# Mutating a helical minibinder against a YmaF family protein

The target is a YmaF family protein from Bacillaceae, possibly one domain of it, and the binder has 68 residues. All structures and changes in binding described here are predicted, not measured.

Target sequence: MGFIIGAVKPHHAHLIVAKTSVSHNHFHIINSFTRSVNGNSFDRHFHLFRGVTSYDNKHFHRFYGKTGPAIPLPDGSHYHVFEGETYVNLDEPLKITLGEQEEMDALYPKHNHRFSGKTSDIVGEDPFVNGKSTMNKSSGFK

Starting design: QSILDKVIDRFQDLLTEKAISGEFDEEEIRKELLEIIKSFGVPEDQQEFLADLLMKAQEPLFRSVRNQ

Here is the predicted structure of the unmutated complex.
Amino acid sequence: MGFIIGAVKPHHAHLIVAKTSVSHNHFHIINSFTRSVNGNSFDRHFHLFRGVTSYDNKHFHRFYGKTGPAIPLPDGSHYHVFEGETYVNLDEPLKITLGEQEEMDALYPKHNHRFSGKTSDIVGEDPFVNGKSTMNKSSGFK
Amino acid sequence: QSILDKVIDRFQDLLTEKAISGEFDEEEIRKELLEIIKSFGVPEDQQEFLADLLMKAQEPLFRSVRNQ
């Protein structure tokens, strides 16, 4: 019963999307899936999240954080508020350019960016089941 | 901790490692993600679907790298 139909109890996650503050004349996109939690709209749970920003201005930033507590919506779902700062920019040059010699760029000053936003409401059930649920809401195990 | 949560954790570690190293190859990352998914015992008939879902959730990141 467990693995094929997902977790024993309902788990959910949220999508985090934000545009960071402008720093050093650019910004990045935060886009991450939170860790899943077995919680509801009224228990004040939070989600941890982490990831890397979009590659802009020839670098990434790492980020980690946790959301604030669940904030109920009228339809029975919920969302969270989040805020944070990225870590400083990563030092290593990107090595994806096939056949091209890496160009020595101007030195990037160390910096970071602030970000904040609201999560999506609940992204379905366990993604094993919910990935199919968002395309086809057929199973119903919650 | 759910199996999905374990996969997401390891995937985020993988993305971070690649970003730190600068060796950010989308095709290689997908292959490594599939190995992670397999290692946690995800049923075979769900492995590709889960990999595609997680890769798609990171599309802005991958697109930003491709656009270099």

The binder rests on the target mainly through helices 1 and 3. On helix 1, D9 and D13 form salt bridges to target arginines, and A19 lies against target V52 and F60. On helix 3, A57 meets target F33, while L61, S64 and V65 cover the patch around target Y55 and F60. This design is the initial running best.

## 1. S64T

S64, late in helix 3, touches target S54 and Y55 and hydrogen-bonds to the latter's backbone. Built from the running best, the S64T variant is predicted to be a far weaker binder. It has no reliable placement on the target. The added methyl may not fit where serine approaches the backbone so closely.

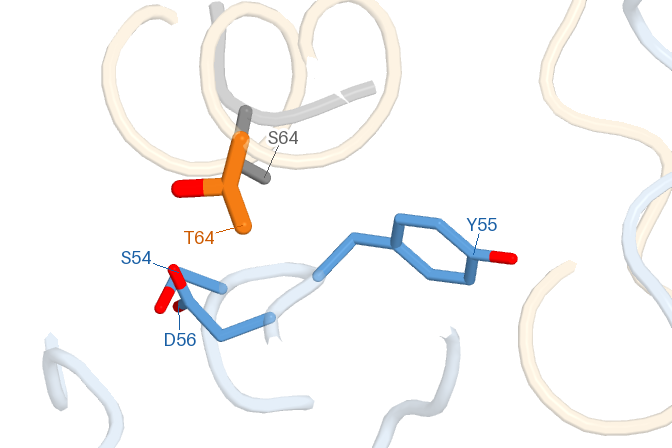
S64T overlaid on the earlier pose, with the old side chain gray, the new one orange, and target S54, Y55 and D56 blue. Dashes in these pictures mark polar contacts in a single prediction; the discussion ignores those that don't recur across predictions.

## 2. D5N+D9F

On helix 1, D5 touches target R35 and bonds to the backbone of target S36, while D9 forms salt bridges with target R35 and R50. The binder is altered by D5N+D9F, and its predicted grip is greatly loosened. No dependable complex emerges. Removing two negative charges beside arginines is a plausible cause, though the mutations cannot be judged separately.

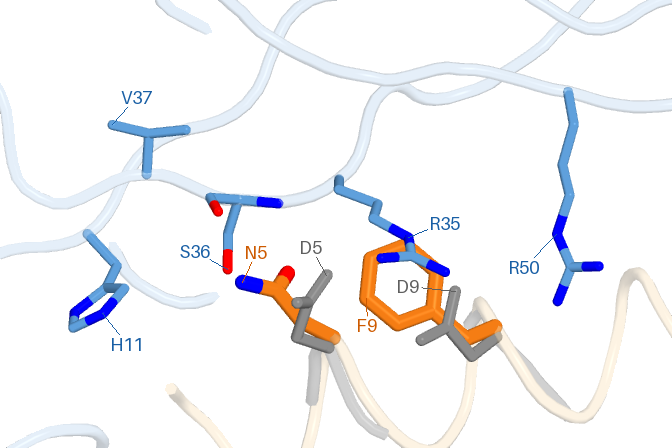
D5N+D9F overlaid on the earlier pose, near target R35, S36 and R50.

## 3. D13Q+L50F

D13 on helix 1 pairs with target R50, and L50 on helix 3 leans on target F128. In the prediction, D13Q+L50F appears to impair binding severely. The binder's position becomes uncertain. The lost charge, the bulkier ring or both could be responsible.

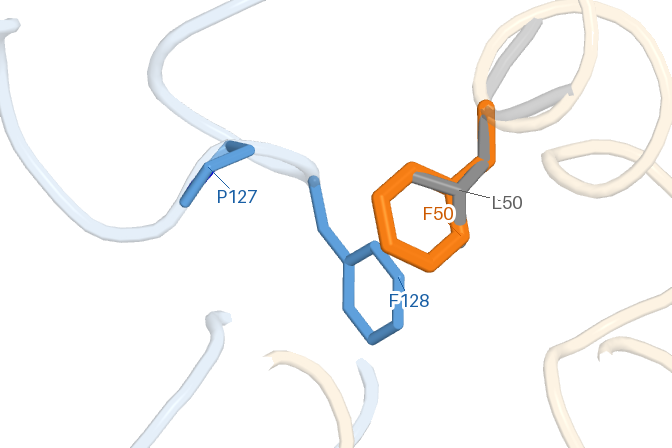
L50F overlaid on the earlier pose, beside target P127 and F128.

## 4. L4Y+P43K

L4 on helix 1 touches target P127, while the binder's loop residue P43 has no lasting contact. With L4Y+P43K in place, the target is predicted to be engaged far worse than by the running best. There are no trustworthy contacts to explain this. Tyrosine may be too large, or the loop may need proline's rigidity.

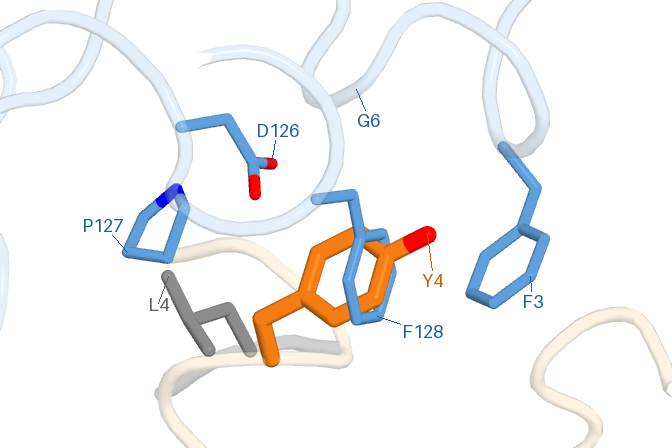
L4Y overlaid on the earlier pose, near target D126, P127 and F128.

## 5. G22F

G22, in the loop after helix 1, shares a backbone hydrogen bond with target K95. The computed consequence of G22F is that binding improves. The bond disappears, but the ring settles among target Y55, F60 and the loop from L90 to P93. It probably buries aromatic and nonpolar surface that glycine leaves open. G22F is carried forward.

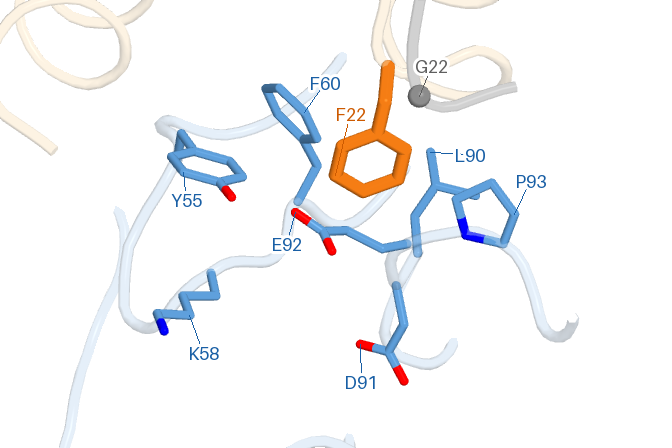
G22F with target Y55, F60 and L90 to P93.

## 6. D9W+F24E

D9 bridges target R35 and R50, and F24, in a binder loop, touches target F60. The D9W+F24E variant, built from the running best, is modelled as a much weaker binder. Its docking is unresolved. The pair removes a charge beside arginines and adds one beside an aromatic ring, and either could be costly.

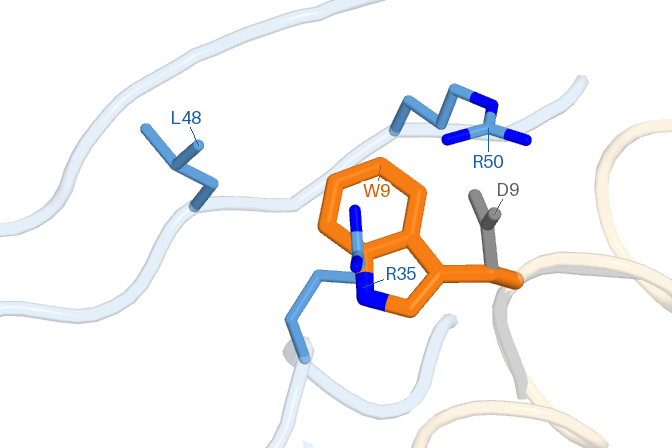
D9W overlaid on the earlier pose, near target R35, L48 and R50.

## 7. A19G+L54K

A19 sits against target V52 and F60, and L54 on helix 3 against target F33. Altering the binder by A19G+L54K sharply loosens its predicted hold. No convincing bound arrangement remains. Both mutations give up nonpolar character at hydrophobic contacts, and glycine may also destabilize helix 1.

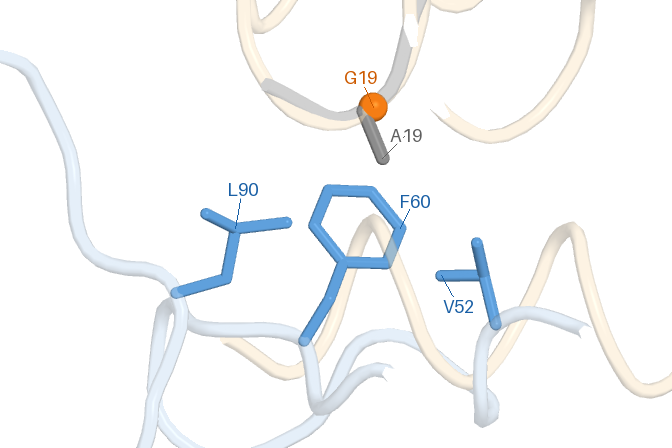
A19G overlaid on the earlier pose, near target V52, F60 and L90.

## 8. Q12L

Q12, midway along helix 1, hydrogen-bonds to target S32 and to the backbone of target F33 and R50. Q12L appears to impair predicted binding. Leucine still touches target R50 but cannot make those bonds, which probably outweighs any nonpolar gain in this setting.

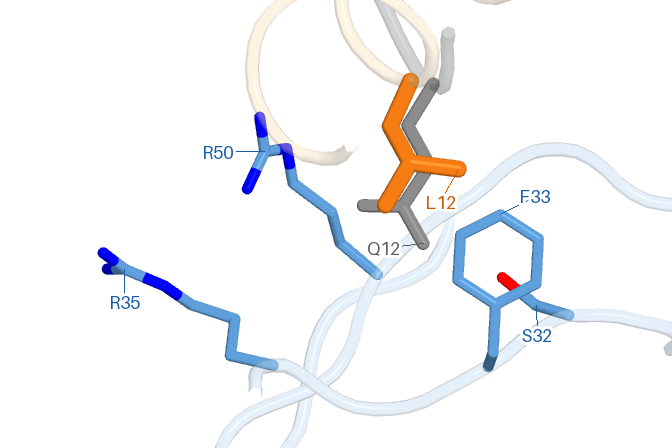
Q12L with target S32, F33, R35 and R50.

## 9. D5E+T16I

D5 pairs with target R35 and bonds to the backbone of target S36, while T16 on helix 1 touches target R62. With D5E+T16I in place, the modelled target is engaged better than by the running best.

The binder shifts. The longer E5 trades its salt bridge for hydrogen bonds to target H11 and the backbone of target H12. I16 lies along the target strand from R50 to V52, a surface that plausibly suits a nonpolar side chain. Either may drive the gain, and both are carried forward.

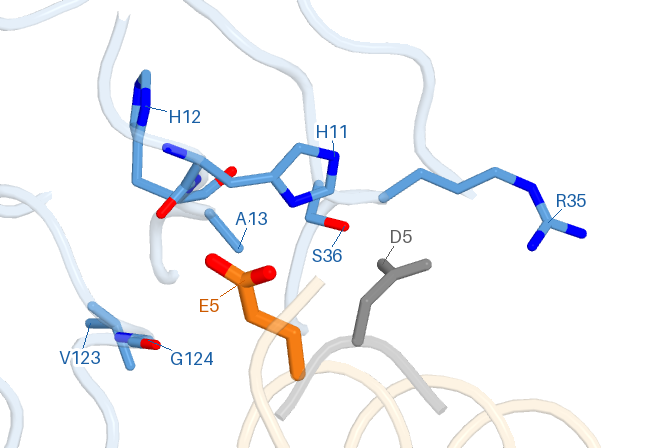
D5E with target H11, H12, R35, S36 and G124.

## 10. Q12M+L61M

Q12 bonds to target S32 and the backbone of target R50, and L61 on helix 3 touches target F60. The predicted consequence of Q12M+L61M is that binding worsens greatly. In a shifted pose, M12 only grazes the target, and M61 moves to target V52, T53 and S54. Lost hydrogen bonds and rearranged packing may both contribute.

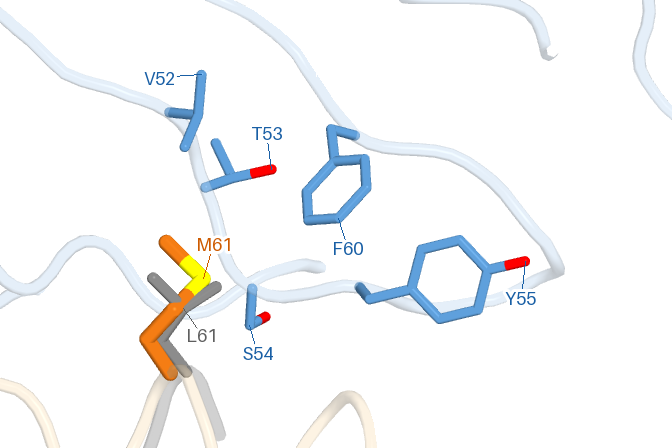
L61M with target V52 to Y55 and F60.

## 11. I16L

I16 lies along target R50, G51 and V52. Built from the running best, the I16L variant is predicted to bind far more weakly. Leucine touches target V52 and R62, the binder shifts, and E5 loses its bond to target H11. Since the two side chains are isomers, shape probably matters here as well as hydrophobicity.

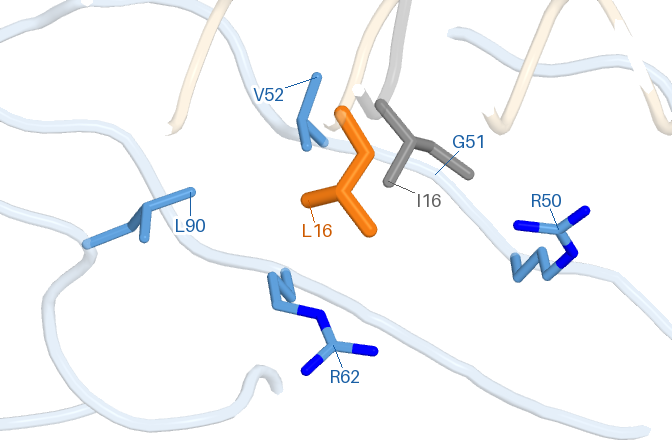
I16L with target R50, G51, V52 and R62.

## 12. P60G+V65L

On helix 3, P60 rests on target N31, and V65 on target Y55 and F60. The binder is altered by P60G+V65L, leaving its computed grip much looser. The pose moves, G60 makes a backbone hydrogen bond to target N31, and L65 loses contact with target F60. Added flexibility or poorer coverage of the aromatic patch could explain the drop.

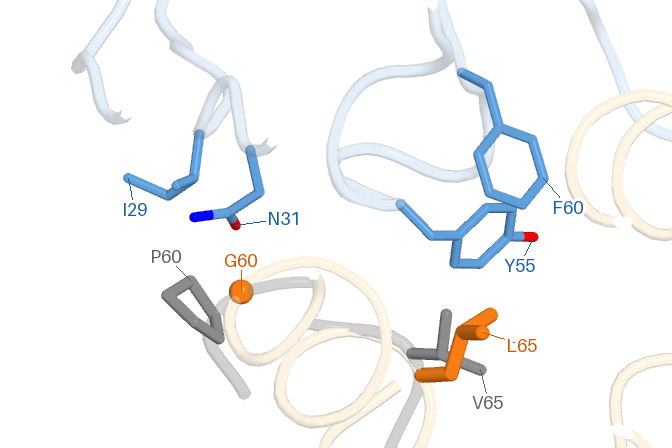
P60G+V65L with target N31, Y55 and F60.

## 13. Q12Y

Q12 contacts target S32, F33 and R50, hydrogen-bonding to the first and last. Q12Y appears to impair modelled binding. Tyrosine bonds to the backbone of target F33 but leaves target R50, and E5 loses its bonds to target H11 and H12. The large ring may nudge helix 1 out of position.

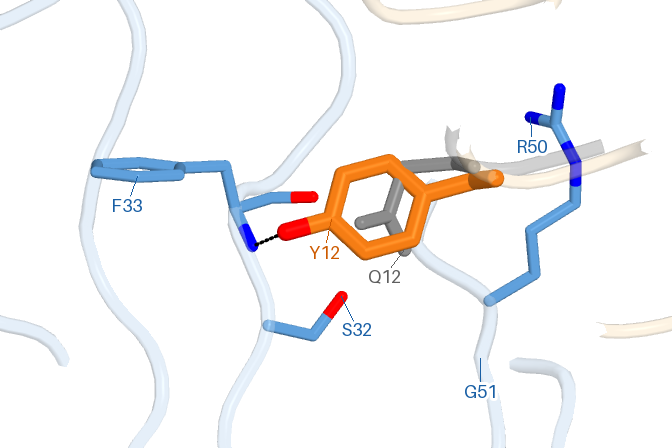
Q12Y with target S32, F33, R50 and G51.

## 14. I3M+I16V

I3, early in helix 1, now has no persistent contact, while I16 spans target R50 to V52. With I3M+I16V in place, predicted engagement is worse than for the running best. M3 also finds no steady partner, and V16 reaches only target G51. Valine seems too short, although an effect of I3M cannot be excluded.

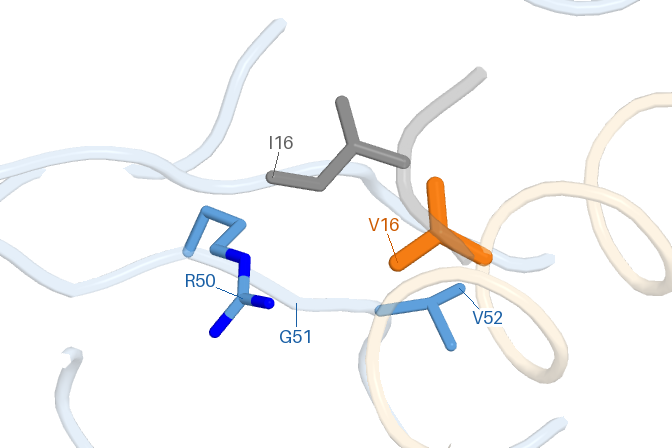
I16V with target R50, G51 and V52.

## 15. Q46L+A57F

The binder's loop residue Q46 touches target F128. A57 meets target F33 and makes a backbone hydrogen bond to target N31. The computed consequence of Q46L+A57F is that binding holds about level.

L46 keeps the same partner, and F57 adds packing against target L15 and N31. Meanwhile Q12 loses target R50 and P60 loses target N31, so gains and losses may cancel. Neither mutation is kept.

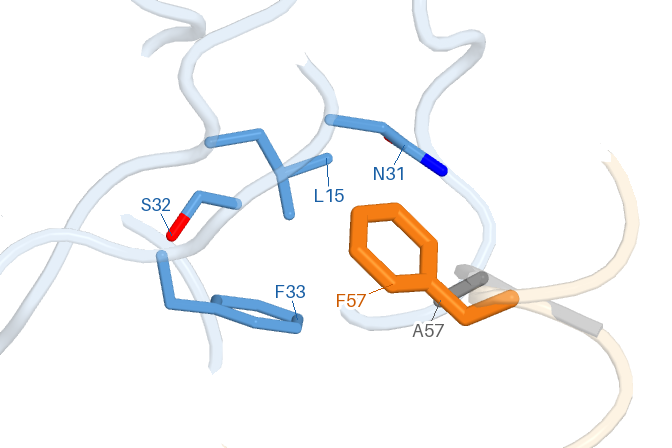
A57F with target L15, N31, S32 and F33.

## 16. Q12L+V65Y

Q12 bonds to target S32 and the backbone of target R50, while V65 touches target Y55 and F60. The Q12L+V65Y variant, built from the running best, is predicted to be the stronger binder.

The pose shifts, and L12, F11 and L54 all meet target F33. Y65 keeps valine's partners, adds target S54 and hydrogen-bonds to the backbone of target T53. Since Q12L alone is unfavorable in candidate 8, tyrosine is the likelier source of the gain, though the background differs. Both are carried forward.

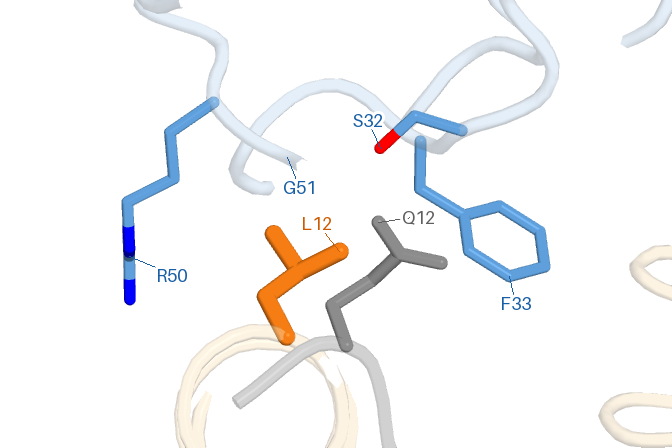
Q12L with target S32, F33, R50 and G51.

## 17. Y65V

Y65 covers target S54, Y55 and F60 and bonds to the backbone of target T53. The binder is altered by the reversion Y65V, and its predicted grip loosens. Valine retains only the aromatic partners, and F11 and L12 leave target F33 as the binder moves. This isolates a benefit from Y65, probably owed to its reach and hydrogen bond, so tyrosine stays.

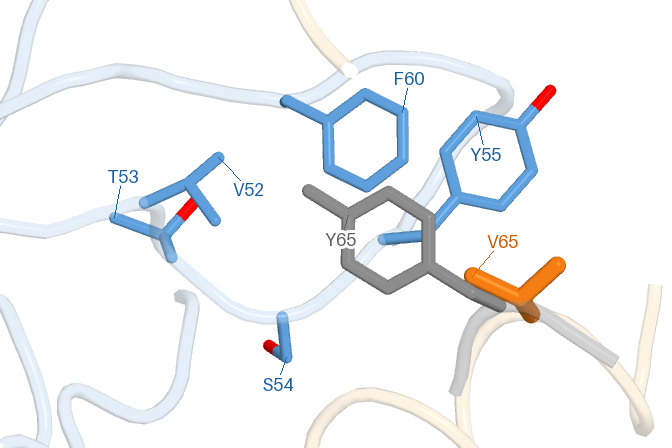
Y65V with target T53, S54, Y55 and F60.

## 18. D9W

D9 forms a salt bridge with target R35 and a backbone hydrogen bond to target R50. D9W appears to impair computed binding. In a shifted pose, tryptophan spreads over target R35, L48, F49 and R50, but the wider contact apparently does not repay the lost charge pairing.

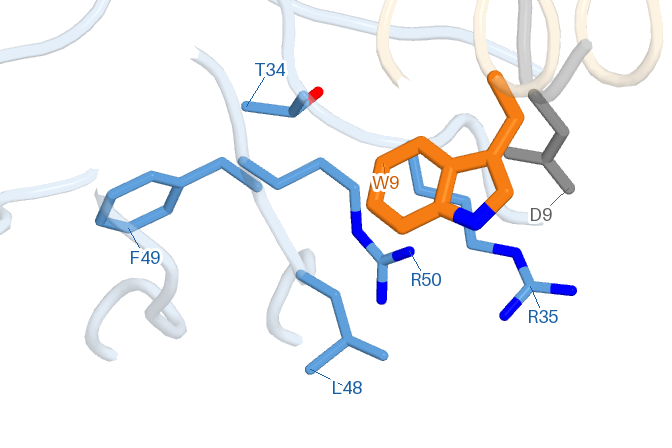
D9W with target R35, L48, F49 and R50.

## The final design

The overall best is candidate 16, which carries D5E+Q12L+T16I+G22F+V65Y. It is predicted to bind far better than the starting design, and its interface is modelled with confidence.

Final sequence: QSILEKVIDRFLDLLIEKAISFEFDEEEIRKELLEIIKSFGVPEDQQEFLADLLMKAQEPLFRSYRNQ

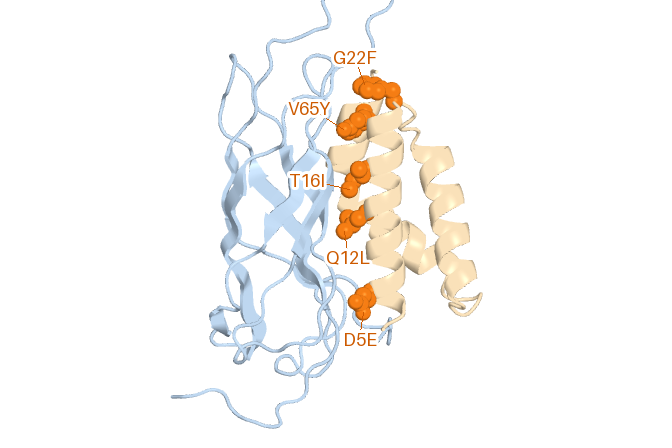
The whole final complex, with the target pale blue, the binder pale orange and the side chains that differ from the start as orange spheres.

## What this target wants from a binder

The predictions most clearly favor aromatic side chains around target Y55 and F60. Phenylalanine at binder position 22 also reaches the neighboring target loop, and tyrosine at 65 adds a hydrogen bond to the target backbone. Each is supported by a single-mutation comparison.

Along helix 1, they favor aspartate at 9 facing target R35, and isoleucine at 16 against the target strand from R50 to V52. Glutamate at 5, aspartate at 13 and alanine at 19 are supported only by paired mutations. Position 12 depends on context: glutamine does better than leucine in an earlier background, yet leucine is accommodated beside target F33 in the design with Y65.

On helix 3, the predictions favor a small serine at 64, bonded to the backbone of target Y55. They argue against threonine there, leucine at 16, tyrosine at 12 and a bulky aromatic in place of the acid at 9. Even a conservative swap can be costly at these positions, and touching more of the target does not by itself improve predicted binding.